# Mutating a minibinder against an ERF family protein

Target, an ERF family protein from Jeotgalibaca porci (possibly a single domain of it): MNANMKDTPFYERLLMAQIYLKAPKEQKNDFGGYAFRSAEDIEEKAKPINKLLGLHLTLSDEMIEVGGRVYVKATAILRNIYNPEEKEVVTAFARESLSKKGMDDSQITGSASSYARKYALNGLYLIDNEKDADTNEFNQAIADGFNEARGLLLNRLNKVADEMGQDVNKLLEFAFKYVEKNLKEKTNEITDRNIFLIEKYVGILEEKAKGNKEKEEASE

Starting binder, a 64-residue minibinder with three helices: MVSFEEAFEKFLKLFLKEYPGAFDDDAVVKAAIKAYDSGNEEEKKIFLKLLYKFLRIFRRRRRR

Predicted starting complex, target first:
């Protein structure tokens, strides 16, 4: 990621990583939605995200004894590559089993390390195994996000219409014609699919209005 | 055609690179629509939730 990401606060970049890596668990699509089976799976999926966001992940573990029992303590650290003093640290523990069928001591330790590391990564990236994009809360968040985006977009359109001395309903009609030209979608409403293109069109109008104001001021 | 995963990763990289004016850029808009169209119904919902969350965060920053 470039200089723009360097100027983004670390915790916003951490939030982005947590959102992106929490894609759904459904296996068929394989897009981050796979249930993460191991620390290695999480590490592989996180690498491109961390690179994009200017973050560096390290994992370590150590053996500790508490109350006569042996635990693996795993530590996951996600650092800001532009200022390594900025970091998020998560620890997790897994108890070393006293015995498991078909396993020797080395296999038992390796299994505990794998669980502890996975738990630490789950905590760091807010990964869970719960279902899925179909909850009422999930759908409501999308609807709320759309309504907010649509409202803000319409406010921008009203403002630029006033600046240009144009009827806002006419500009919206032109926006739908712009959508039809670029998406071959004849529509009279803003939808989740076309809102990105309408936002671009409004941006073009805003640039024109800004340019006209600058030329008028310069010629005065 | 490309998979949802490929289209989404391309969109995200372009979006983050061009923010805060991301939707003024043809490449970002095209990538967003391609990512949306590439997804099944569940993937579309995930894409939109992530996108609207990002837009909310970054719009607050742009106002300053």
């Amino acid at each position: 990621m470039n200089a723009n990401m360097k100027d983004t606060p670390f915790y916003e970049r951490l939030l982005m990583a947590q959102i992106y890596l929490k894609a759904p668990k459904e296996q068929k699509n394989d897009f981050g939605g796979y249930a993460f089976r191991s620390a290695e799976d999480i590490e592989e999926k996180a690498k491109p995200i961390n690179k994009l966001l200017g973050l560096h992940l390290t994992l370590s573990d150590e053996m500790i004894e508490v109350g006569g029992r042996v635990y693996v303590k795993a530590t996951a650290i996600l650092r800001n590559i532009y200022n390594p003093e900025e970091k998020e640290v998560v620890t997790a523990f897994a108890r070393e089993s006293l015995s498991k069928k078909g396993m020797d001591d080395s296999q038992i330790t390796g299994s505990a390390s794998s669980y502890a590391r996975k738990y630490a990564l789950n905590g760091l990236y807010l990964i869970d195994n719960e279902k899925d994009a179909d909850t009422n809360e999930f759908n409501q968040a999308i609807a709320d996000g759309f309504n907010e985006a649509r409202g803000l977009l319409l406010n921008r359109l009203n403002k630029v219409a006033d600046e240009m001395g144009q009827d806002v309903n006419k500009l919206l009609e032109f926006a739908f014609k712009y959508v039809e030209k670029n998406l071959k979608e004849k529509t009279n409403e803003i939808t989740d699919r076309n809102i990105f293109l309408i936002e671009k069109y409004v941006g073009i109008l805003e640039e024109k209005a800004k340019g006209n104001k600058e030329k008028e001021e310069a010629s005065e | 055609m490309v998979s949802f995963e490929e289209a989404f990763e391309k969109f995200l990289k372009l979006f983050l690179k061009e923010y805060p004016g991301a939707f003024d850029d043809d490449a970002v808009v095209k990538a967003a629509i391609k990512a949306y169209d590439s997804g099944n119904e569940e993937e579309k919902k995930i894409f939109l939730k992530l996108l609207y969350k990002f837009l909310r965060i970054f719009r607050r920053r742009r106002r300053r």

The site is mostly helical. In the starting model, binder helix 1 rests on target M16, Y20 and L52, and helix 2 on target L183, R193, F196, L197 and K200. Helix 3 runs across both regions and also meets target A133, F138, I142 and A149.

All structures and outcomes here are model predictions, and none has been checked by experiment. Each mutant is built on and compared with the reference, the best design up to that point. Mutations always refer to the binder.

## D26E + I33L + K53L + F58Y

This mutant ranks lower, and the starting design stays the reference. In helix 2, D26 forms a salt bridge with target K200 and I33 touches target L183. In helix 3, K53 and F58 lie against target I19 and M16, respectively. The mutant cannot be placed reliably on the target, so the contacts do not tell us which mutation is responsible.

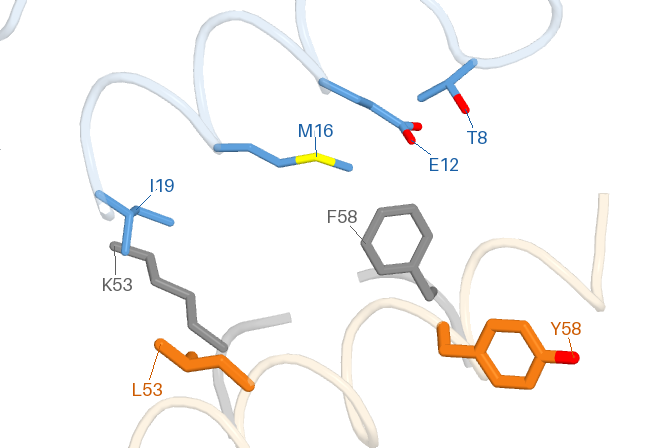
K53L and F58Y laid onto the earlier pose near target T8, E12, M16 and I19, with old side chains gray, new ones orange and target residues blue. Only one of the repeated predictions is pictured each time, with dashes for its possible hydrogen bonds; some don't hold up in repeat predictions, and the text doesn't count them.

## Y19L + R56K

Predicted binding is stronger, and the pair becomes the new reference. Loop residue Y19 only grazes target N4, and leucine finds no consistent partner. In helix 3, R56 has a salt bridge with target E148, which the shorter lysine hardly reaches. Binder L12 also loses target Y20, and binder K49 loses target I142. These losses do not explain the improvement.

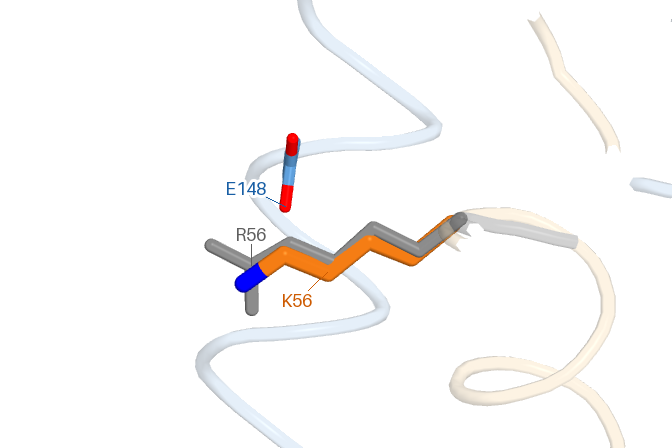
R56K beside target E148.

## F47P + K53H

The predicted effect is strongly negative, and both mutations are dropped. Neither helix 3 residue has a persistent target contact in the current reference, and the mutant has no dependable pose. Proline lacks the amide hydrogen that a helix needs, so F47P may distort helix 3, although histidine could contribute too.

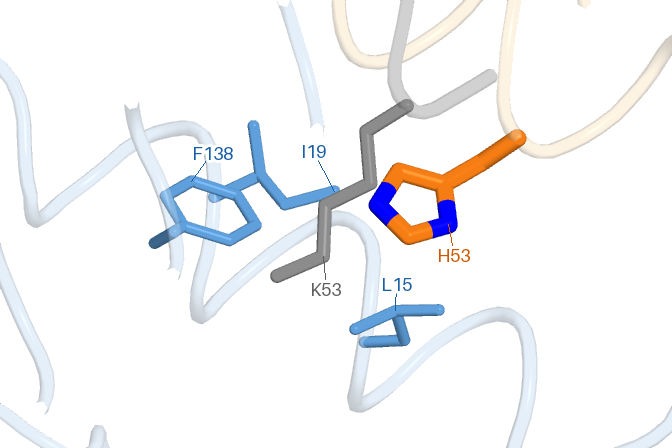
K53H with target L15, I19 and F138.

## E42S + L48R

This pair ranks far lower and is discarded. E42, early in helix 3, has no regular partner, whereas L48 sits against target I142 and D192. The mutant's placement is uncertain. Arginine could in principle pair with the aspartate, but I suspect that losing a nonpolar side chain beside the isoleucine matters more.

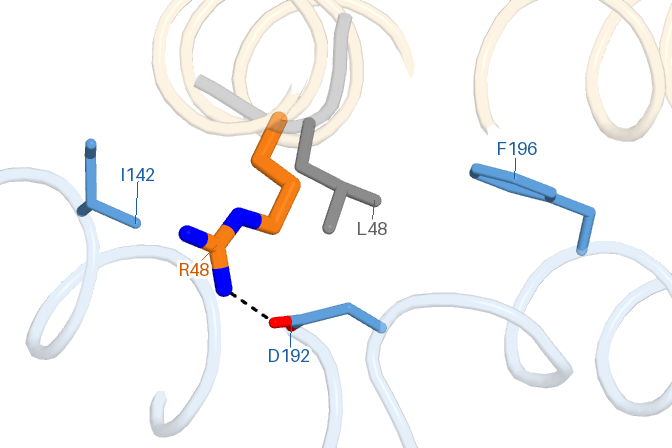
L48R with target I142, D192 and F196.

## F23Q + A32N

Predicted binding is much weaker, so the reference stands. Loop residue F23 just brushes target K200, and A32 in helix 2 has no stable contact. No credible complex emerges, and such sparse contacts do not say why. Both mutations make nonpolar positions polar, which might disturb the binder's own packing.

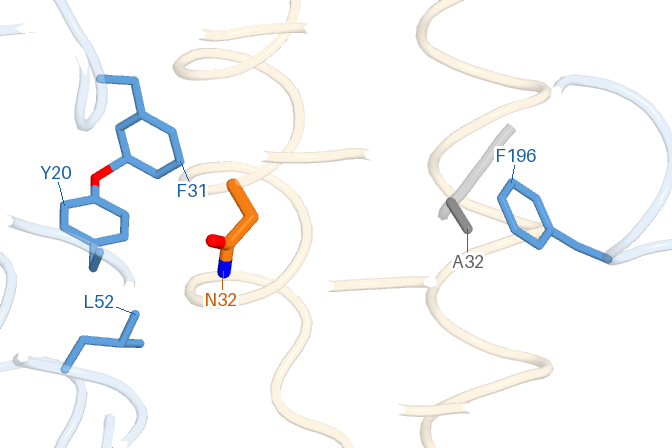
A32N laid onto the earlier pose, with target Y20, F31, L52 and F196.

## I33M + L48E

The mutant ranks far lower and is set aside. I33 normally meets target L183, and L48 target I142 and D192, but the new side chains cannot be located with confidence. Glutamate would put negative charge beside an aspartate. With both charges now faring poorly at position 48, a need for a nonpolar residue seems likely, though each came with another mutation.

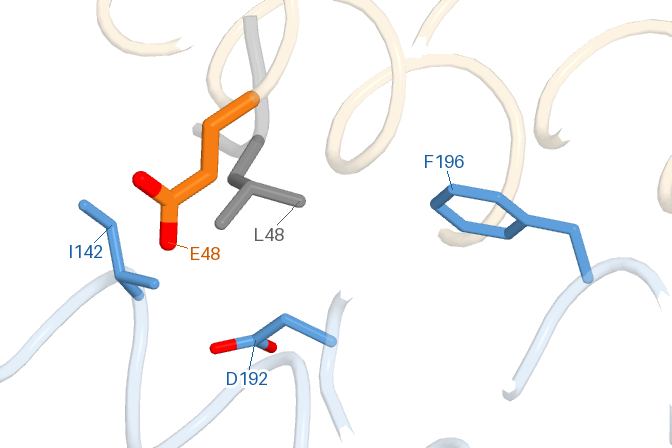
L48E laid onto the earlier pose, with target I142, D192 and F196.

## I33L + K53Q

The predicted effect is positive, and both mutations are carried forward. Where I33 reaches only target L183, leucine also lies against target R193, F196 and L197. Its branch is farther from the backbone, which may suit this largely hydrophobic patch. Q53 touches target M16, where lysine had no lasting partner. Binder A32 and F47 gain target F196, and F23 gains target E199, while binder L12 lets go of target L52.

Neither mutation is isolated. I33L was also in the first mutant, which shows how little a combined result says about one member.

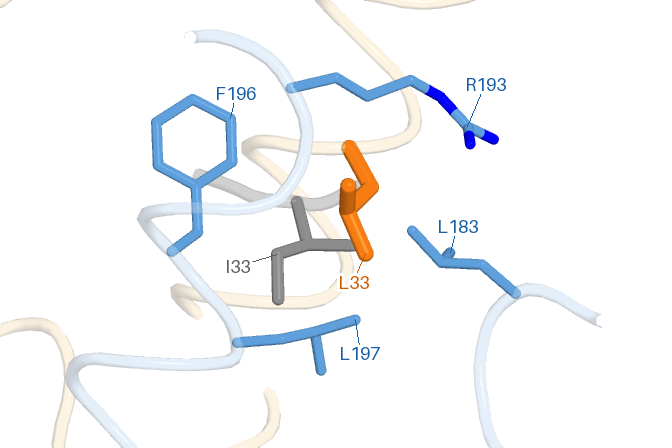
I33L among target L183, R193, F196 and L197.

## E42Q + L50Q + L51F + R61Y

Predicted binding is stronger, and this set of helix 3 mutations becomes the reference. The binder shifts on the target. E42 was touching target P24, while Q42 rests on target A133 and hydrogen-bonds to D134, an acid that should suit an amide better than another acid. Position 50 leaves target M16 and I19, and its glutamine hydrogen-bonds to target K22, D128 and the L126 backbone.

F51 keeps the contact with target F196, now between aromatic residues. R61 had hydrogen bonds to target T8 and the D7 backbone. Tyrosine instead settles against target F10 and Y11, with hydrogen bonds to target E88 and the K87 backbone.

Elsewhere, binder L12 gains target I19 and K22, and F15 gains target L15. Binder K13 loses target L52, and F23 loses target F196 and E199. The credit belongs to the set as a whole.

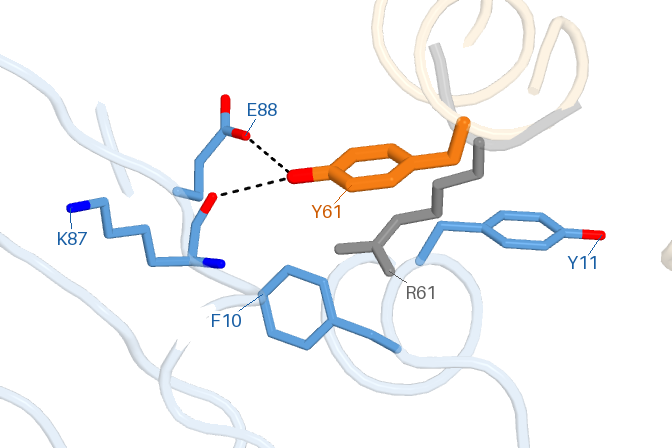
R61Y with target F10, Y11, K87 and E88, the old binder laid onto the new pose.

## I46N + R60E

This pair ranks far lower and is not kept. In helix 3, I46 lies against target E130, while asparagine only skims target A133 and F138. R60 forms a salt bridge with target E88, but glutamate has no steady partner, plausibly because like charges repel. The pose moves, and binder L12 and F15 give up their recent gains. A new salt bridge from binder K45 to target D134, and F23's return to target F196, apparently do not compensate.

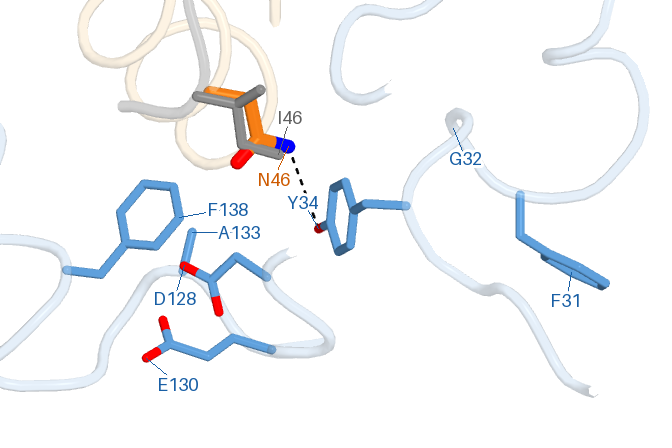
I46N with nearby target residues including D128, E130, A133 and F138.

## Y36W + K45M

The predicted effect is strongly negative, leaving the reference unchanged. Y36 in helix 2 leans on target R193 and F196. K45 in helix 3 lies along target A133, F138 and I142 and hydrogen-bonds to target N139 and the A133 backbone. The mutant has no trustworthy pose. Methionine cannot donate those hydrogen bonds, and tryptophan may be too bulky.

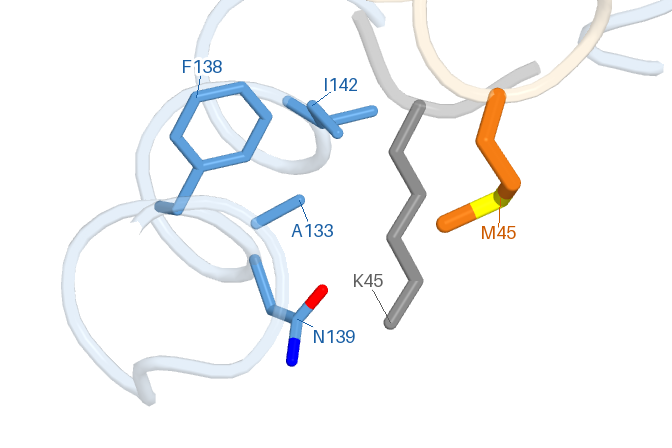
K45M laid onto the earlier pose, with target A133, F138, N139 and I142.

## L33W + K45L + F51T + R62W

Predicted binding is much weaker, and none of these is retained. The mutations disturb L33 in its hydrophobic patch, K45 with its hydrogen bonds, F51 on target F196 and R62 on target Y11. The resulting pose is unreliable. Losing the lysine's amino group again accompanies a large drop, but crowding at 33 or lost packing at 51 could equally be the cause.

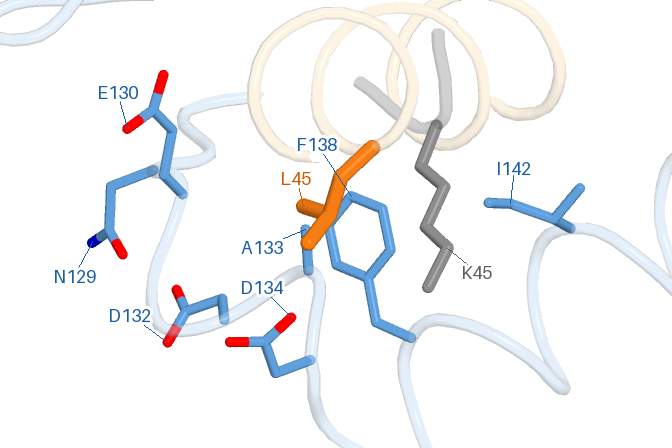
K45L laid onto the earlier pose, with target residues including A133, D134, F138 and I142.

## I57A + Y61K

This mutant ranks far lower and is dropped. Near the end of helix 3, I57 covers target L14 and L15, and Y61 covers target F10 and Y11. The mutant does not dock convincingly. Both mutations remove hydrophobic surface from the same area, which probably outweighs any attraction between lysine and target E88.

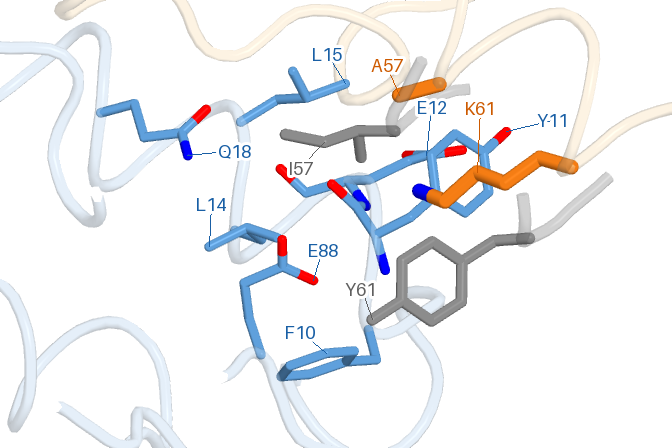
Y61K and I57A laid onto the earlier pose, with target residues including F10, Y11, L14, L15 and E88.

## F4L + L48V + F51N + Y61F

The predicted effect is strongly negative, so the reference holds. F4 in helix 1 touches target F31, L48 now spans target I142, D192 and F196, and F51 also meets target F196. All become smaller, while Y61 loses its hydroxyl. With no reliable pose, thinner packing around target F196 is only a guess, but it suggests that position 48 needs reach as well as nonpolar character.

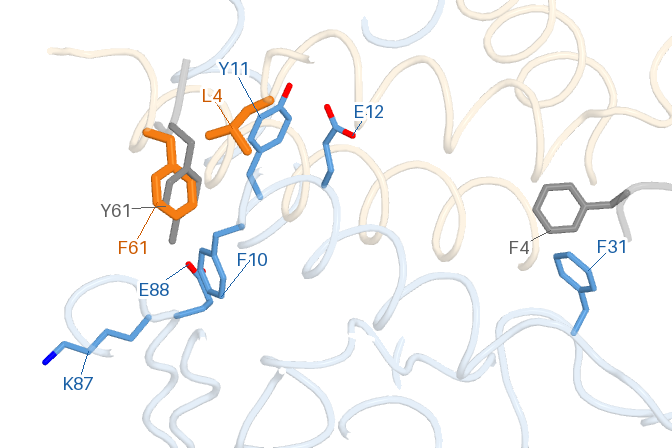
Y61F and F4L laid onto the earlier pose, with target residues including F10, Y11, F31 and E88.

## E5L + L33Q

Predicted binding is much weaker, and the pair is discarded. In helix 1, leucine keeps E5's contact with target F31 and adds target K28. Q33 retains target L183 and F196 and hydrogen-bonds to the target R193 backbone, but loses target L197. Binder R62 leaves target Y11, and binder R59 moves away from the like charge of target R156. An amide in a hydrophobic patch is the likelier cost, though E5L cannot be excluded.

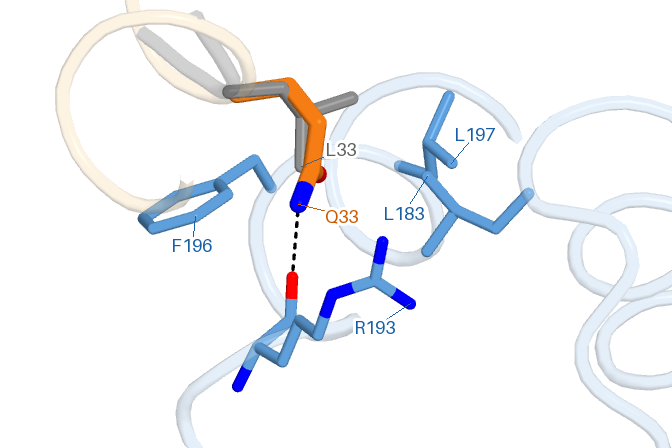
L33Q among target L183, R193, F196 and L197.

## E43N + Y61F

Predicted binding is essentially unchanged, and the reference is kept. In helix 3, N43 replaces a close approach of like charges with a hydrogen bond to target E130. F61 stays on target F10 and Y11 but loses the hydrogen bonds to target K87 and E88. Either the ring matters more than the hydroxyl, or a gain at 43 offsets a loss at 61.

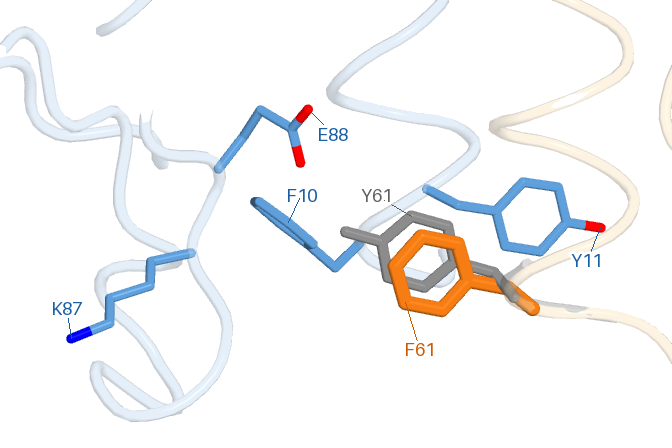
Y61F with target F10, Y11, K87 and E88.

## The final design

The best design carries Y19L + I33L + E42Q + L50Q + L51F + K53Q + R56K + R61Y. It ranks far higher than the start, and its interface is predicted with confidence.

Final sequence: MVSFEEAFEKFLKLFLKELPGAFDDDAVVKAALKAYDSGNEQEKKIFLKQFYQFLKIFRRYRRR

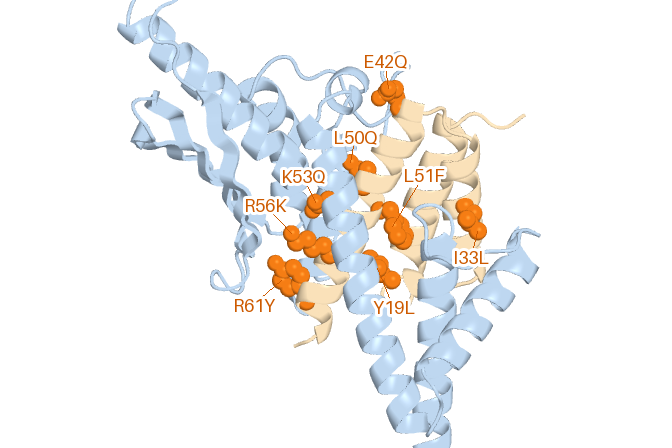
The final complex, with the target pale blue, the binder pale orange and side chains that differ from the start as orange spheres.

## What this target wants

Because mutations always came in groups, preferences at single positions remain inferences. The predictions favor hydrophobic coverage of two target regions. Around target F196, they favor leucine at binder positions 33 and 48, tyrosine at 36 and phenylalanine or leucine at 51. On target F10, Y11, L14, L15 and I19, they favor an aromatic ring at binder 61 and isoleucine at 57, supported in the model by binder L12, F15, L16 and F54.

Between these regions, the favored design uses side chains that both pack and hydrogen-bond: binder Q42 at target D134, K45 at target A133 and N139, and Q50 at target K22, L126 and D128. It also pairs binder D26, D37, K49, R59 and R60 with the opposite charges of target K200, R193, D128, E199 and E88, respectively.

The predictions argue against charged or smaller residues at 48, polar or very bulky ones at 33, small polar ones at 51 and purely hydrophobic ones at 45. They also disfavor stripping hydrophobic surface from 57 and 61, placing an acid at 60 and putting proline within helix 3.